Student: The target is the transcriptional regulator MraZ from Mycoplasma genitalium: MLLGTFNLTLDNKNRISLPAKLRSFFDSSIVINRGFENCLEIRKPADFESYFQTFNNFPNTQKDTRTLKRLIFANANLVELDSANRILIPNNLISDAKLDKEIVLIGQFDHLEVWDKVQYEQYLASSESLETVAERMKDAK

The starting antibody Fv is: VH: QVQLVQSGAEVKKPGSSVKVSCKASGYSSTSFYFSWVRQAPGQGLEWIGGIDLEDGKTNYNAKFQGRVTITVDKSTTTAYMELSSLRSEDTAVYFCARAVKFTLSYVMTVWGQGTTVTVSS VL: DIQMTQSPSSLSASVGDRVTITCKASQSIDEYVAWYQQKPGKAPKFLIYAAYLKRSGVPDRFSGSGSGTDFTLTISSLQPEDFATYFCQQAYSSPYTFGQGTKLEIK

Tutor: Every structure and outcome here comes from computational prediction, and none is confirmed by experiment.

Student: Numbering each chain sequentially, what happens with heavy-chain F to Y at position 102 and light-chain Y to N at position 32?

Tutor: Predicted binding is greatly reduced. Originally, heavy-chain F102 rests against target P45 and E49, while light-chain Y32 grazes target E49 and Q53. The variant cannot be placed reliably, so its contacts are unknown. The start remains the parent sequence.

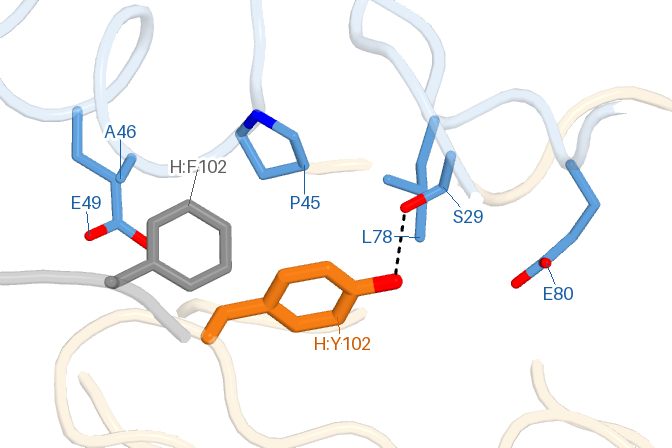
Heavy-chain F to Y at position 102, with the old side chain gray, the new one orange and target residues, including P45 and E49, blue. Throughout, dashed lines are the polar contacts of just the one model drawn; some don't hold up in repeat predictions, and the text doesn't count them.

Student: What about heavy-chain R to L at position 98 with light-chain K to V at position 54?

Tutor: This variant is predicted to bind far worse, and where it sits is unclear. Leucine cannot reproduce the side-chain hydrogen bond from heavy-chain R98 to target S28. Valine might also disturb the backbone pairing of light-chain K54 with target A76 and L78, so either could be responsible.

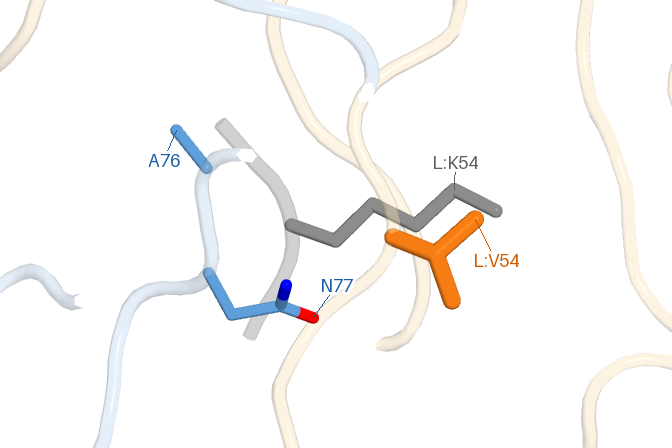
Light-chain K to V at position 54, beside target A76 and N77.

Student: And heavy-chain S to A at position 28 with light-chain R to H at position 55?

Tutor: The modelled interface improves slightly, making this the parent sequence. Light-chain R55 only brushes target N77 and L78, whereas H55 hydrogen-bonds to target E80, which may explain the gain. Heavy-chain position 28 stays peripheral, and neighboring S29 loses its hydrogen bond to target D27.

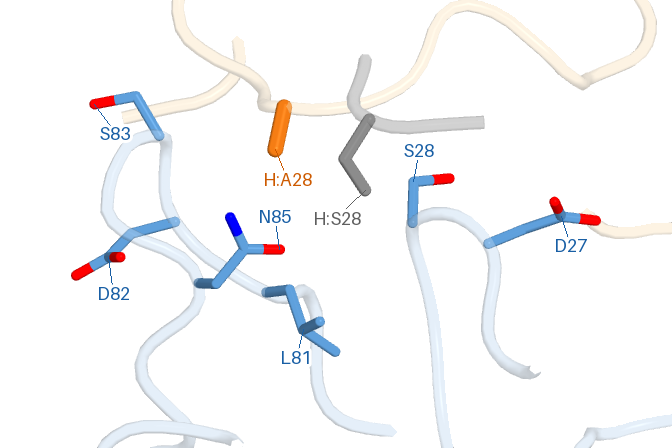
Heavy-chain S to A at position 28, near target D27, D82 and N85.

Student: How does heavy-chain S to Y at position 105 fare with light-chain Y to I at position 52?

Tutor: The pair is predicted to be damaging. Heavy-chain Y105 gains contact with target E49, but light-chain I52 touches only target F73, where tyrosine also reaches F52. Light-chain hydrogen bonds to target E49 and E80 disappear too. Isoleucine may cover this aromatic patch less well.

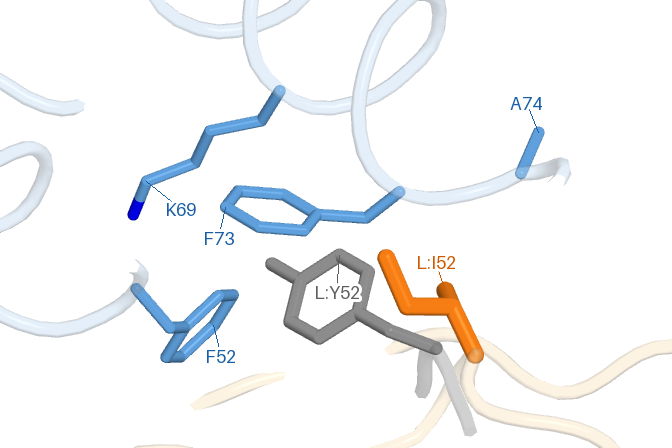
Light-chain Y to I at position 52, with target F52 and F73.

Student: Suppose a variant combines heavy-chain L to N at position 53, heavy-chain T to S at position 103 and light-chain Y to K at position 32?

Tutor: Predicted binding is essentially unchanged, so the parent sequence stays. Heavy-chain position 53 has no lasting contact either way, and heavy-chain S103 preserves threonine's hydroxyl and its hydrogen bonds to target E49. Light-chain K32 replaces packing against E49 with a salt bridge, perhaps offset by the hydrogen bonds that light-chain Y49 and H55 lose.

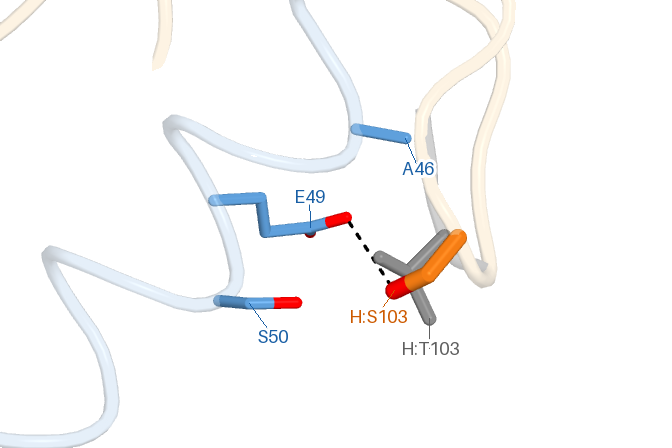
Heavy-chain T to S at position 103, by target A46, E49 and S50.

Student: What if heavy-chain L to N at position 53 accompanies light-chain S to I at position 56?

Tutor: The modelled interface improves greatly, and both substitutions carry forward. Light-chain I56 keeps serine's backbone bond to target L78 and extends its packing from target V79 to L88 and P90. Filling this hydrophobic patch is the likely reason, since heavy-chain N53 still makes no stable contact. Heavy-chain G26 also gains a backbone bond to target S83.

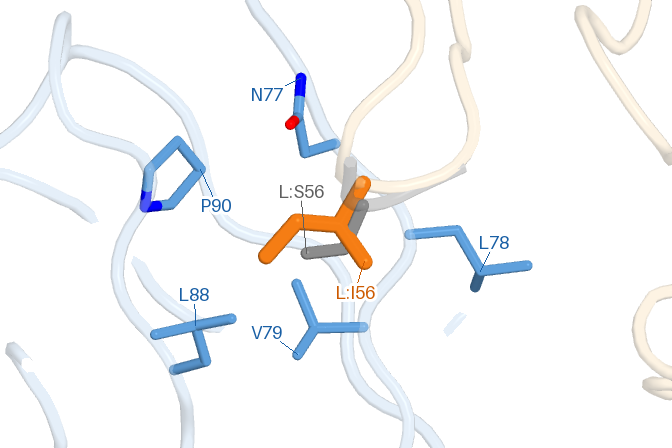
Light-chain S to I at position 56, among target V79, L88 and P90.

Student: In the light chain, what about E to S at position 31, Y to H at position 32 and K to L at position 54?

Tutor: Together they are predicted to be very damaging. In the parent sequence, light-chain E31 hydrogen-bonds to target Q53, Y32 skims target E49, and K54 pairs with the backbone of target A76 and L78. The variant's placement is too uncertain to show what fails.

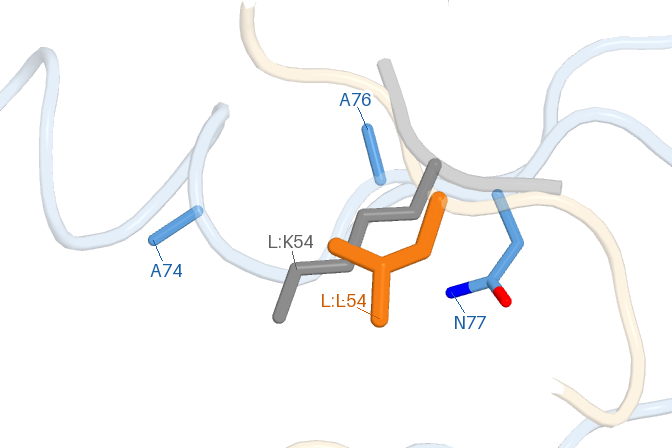
Light-chain K to L at position 54, near target A74, A76 and N77.

Student: And heavy-chain S to D at position 31 with light-chain I to S at position 56?

Tutor: Predicted binding is sharply reduced. Heavy-chain S31 lightly touches target D27, and aspartate there brings negative charges together. Light-chain S56 keeps the backbone bond but gives up target L88 and P90. Both repulsion and lost packing plausibly contribute.

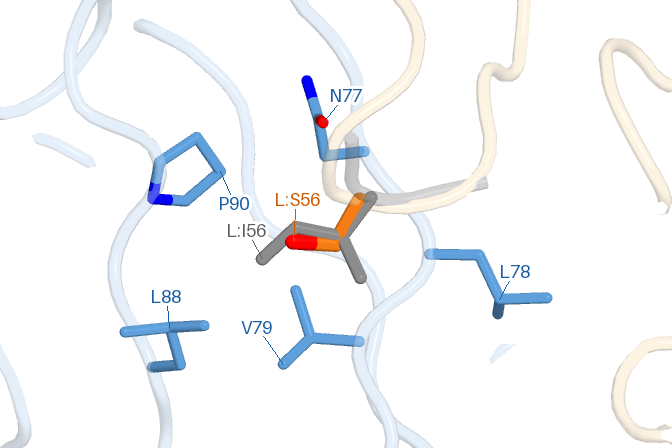
Light-chain I to S at position 56, with target V79, L88 and P90.

Student: What follows from heavy-chain F to L at position 102 and light-chain H to Y at position 55?

Tutor: The modelled interface deteriorates. Heavy-chain L102 retains target P45 but loses E49. Light-chain Y55 still lies against target L78 and E80, without histidine's hydrogen bond to E80. Either loss could matter.

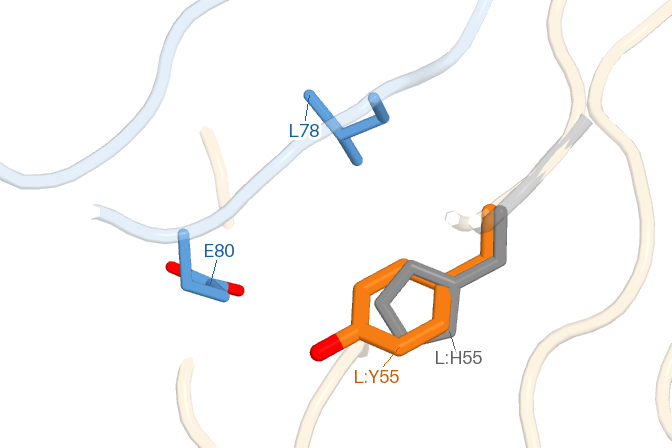
Light-chain H to Y at position 55, beside target L78 and E80.

Student: How about heavy-chain V to I at position 100 with light-chain I to S at position 56?

Tutor: That variant is predicted to bind far worse. Heavy-chain I100 holds target S29 and P45 but loses L78, and light-chain S56 again misses target L88 and P90. Both variants restoring this serine fare badly, which supports a role for light-chain I56, although neither changes it alone.

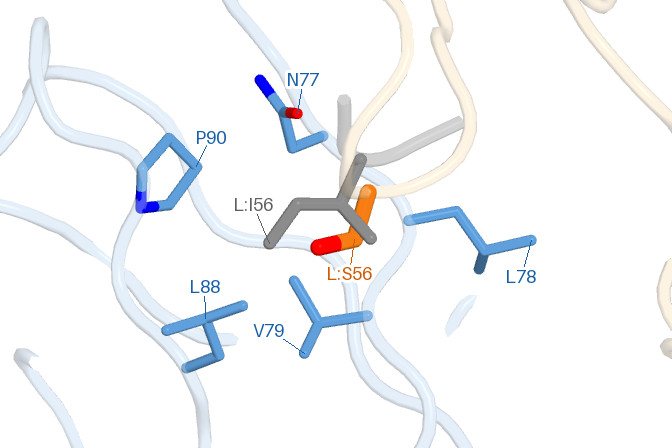
Light-chain I to S at position 56, alongside target L78, L88 and P90.

Student: What about heavy-chain T to K at position 109, with light-chain E to T at position 31 and Y to R at position 49?

Tutor: The modelled interface deteriorates severely. Each original residue makes a hydrogen bond: heavy-chain T109 to target E80, and light-chain E31 and Y49 to target Q53 and E49, respectively. Positive charges might seem suited to those target glutamates, but the variant has no trustworthy placement, leaving the cause unresolved.

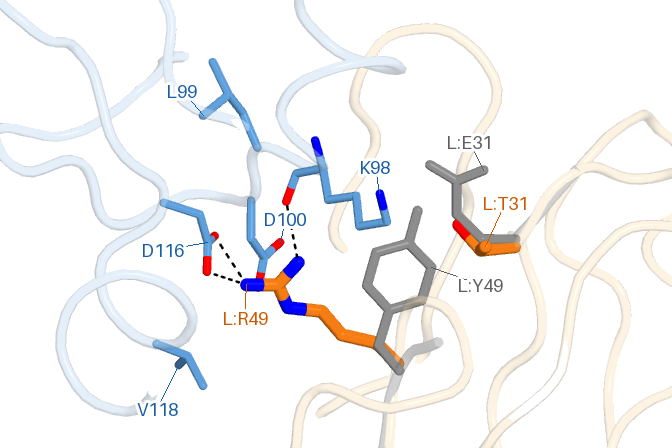
Light-chain Y to R at position 49 and E to T at position 31, with the old binder overlaid on the new pose near target K98, D100 and D116.

Student: What does heavy-chain S to Y at position 29 do with light-chain K to L at position 54?

Tutor: Predicted binding is reduced. Where serine hardly reaches the target, heavy-chain Y29 contacts target D27, S28 and L81 and hydrogen-bonds to target N85 and the R23 backbone. However, heavy-chain contacts with target S83 are lost, as is heavy-chain T109's packing against target L78, possibly outweighing the gains. Light-chain L54 retains lysine's backbone bonds, so its contacts reveal no penalty.

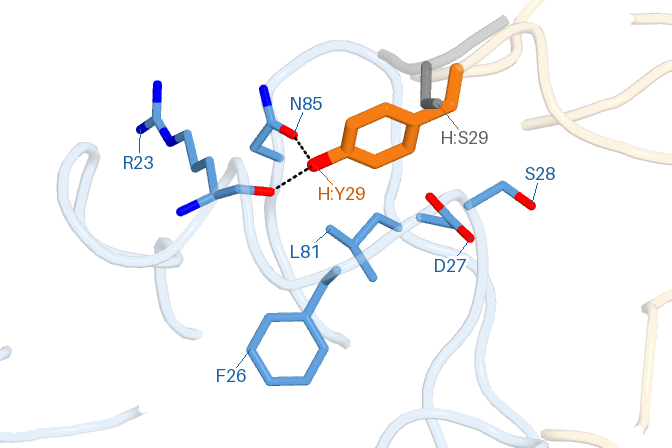
Heavy-chain S to Y at position 29, near target R23, D27, L81 and N85.

Student: And light-chain Y to L at position 52 with L to F at position 53?

Tutor: This variant is predicted to bind worse. Both positions keep their contacts, with light-chain L52 adding target F73 and light-chain F53 adding target F48, so local packing does not explain it. Heavy-chain T103 and T109 lose side-chain hydrogen bonds to target E49 and E80, perhaps reflecting a shifted fit.

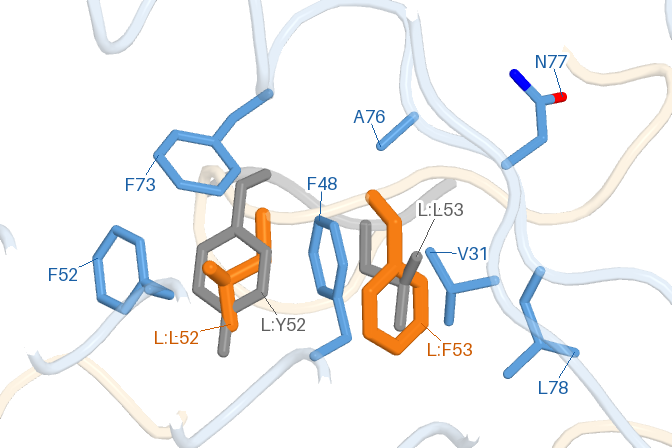
Light-chain L to F at position 53 and Y to L at position 52, among target V31, F48, F52 and F73.

Student: What happens with light-chain V to I at position 33, A to H at position 51 and A to V at position 91?

Tutor: The combination is predicted to be slightly advantageous and becomes the parent sequence. Light-chain H51 reaches target F52, where alanine has no consistent contact, and light-chain Y49 gains packing against target E49. These may explain the gain, though light-chain positions 33 and 91, still without lasting contacts, could act indirectly.

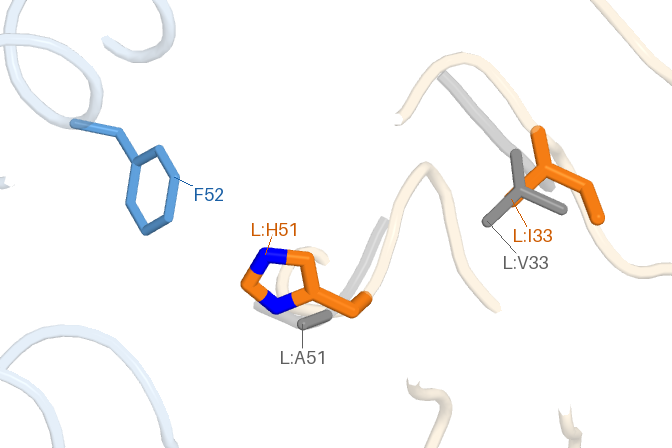
Light-chain A to H at position 51 and V to I at position 33, with target F52.

Student: How about light-chain E to D at position 31 and S to T at position 94?

Tutor: The pair is predicted to be tolerated without clear benefit, so the parent sequence stays. The shorter light-chain D31 loses the hydrogen bond to target Q53, suggesting that bond is dispensable. Light-chain position 94 makes no stable contact either way.

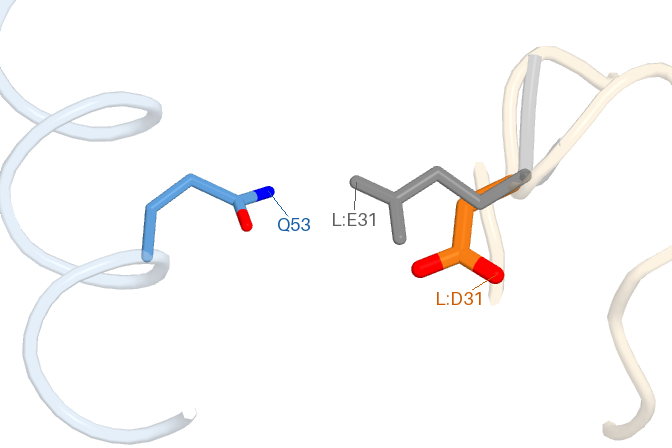
Light-chain E to D at position 31, with target Q53.

Student: Which design is best overall?

Tutor: It is the current parent sequence: VH: QVQLVQSGAEVKKPGSSVKVSCKASGYASTSFYFSWVRQAPGQGLEWIGGIDNEDGKTNYNAKFQGRVTITVDKSTTTAYMELSSLRSEDTAVYFCARAVKFTLSYVMTVWGQGTTVTVSS VL: DIQMTQSPSSLSASVGDRVTITCKASQSIDEYIAWYQQKPGKAPKFLIYAHYLKHIGVPDRFSGSGSGTDFTLTISSLQPEDFATYFCQQVYSSPYTFGQGTKLEIK

It carries heavy-chain A28 and N53, and light-chain I33, H51, H55, I56 and V91. It is predicted to bind far better than the start, with moderate confidence in the modelled interface.

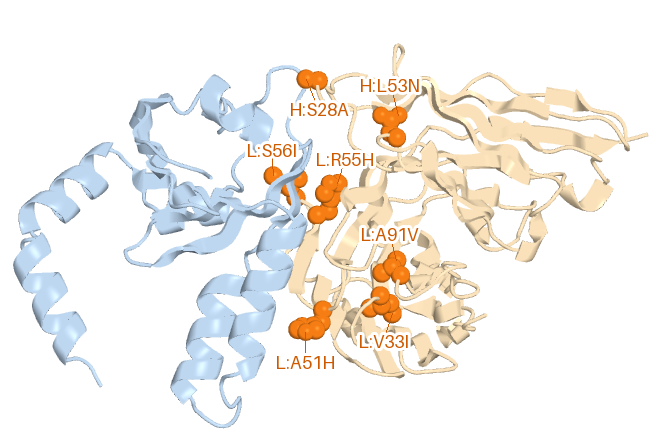
The final complex, with the target pale blue, the binder pale orange and side chains differing from the start as orange spheres.

Student: What does this target want from a binder?

Tutor: The predictions favor light-chain positions 54 and 56 pairing with the backbone of target L78 and, most clearly, a hydrophobic isoleucine at 56 covering target V79, L88 and P90. They also favor light-chain H51, Y52 and L53 against the patch around target F48 and F52, and heavy-chain V100 and F102 against target P45.

Hydrogen-bond donors complete the modelled interface: heavy-chain T109 and light-chain H55 for target E80, hydroxyls at heavy-chain 103 and light-chain 49 for target E49, and heavy-chain R98 for target S28.

The predictions discourage serine at light-chain 56, negative charge beside target D27, replacing light-chain K54, and added bulk that costs contacts elsewhere. Because every variant combines substitutions, each single-position preference remains an inference.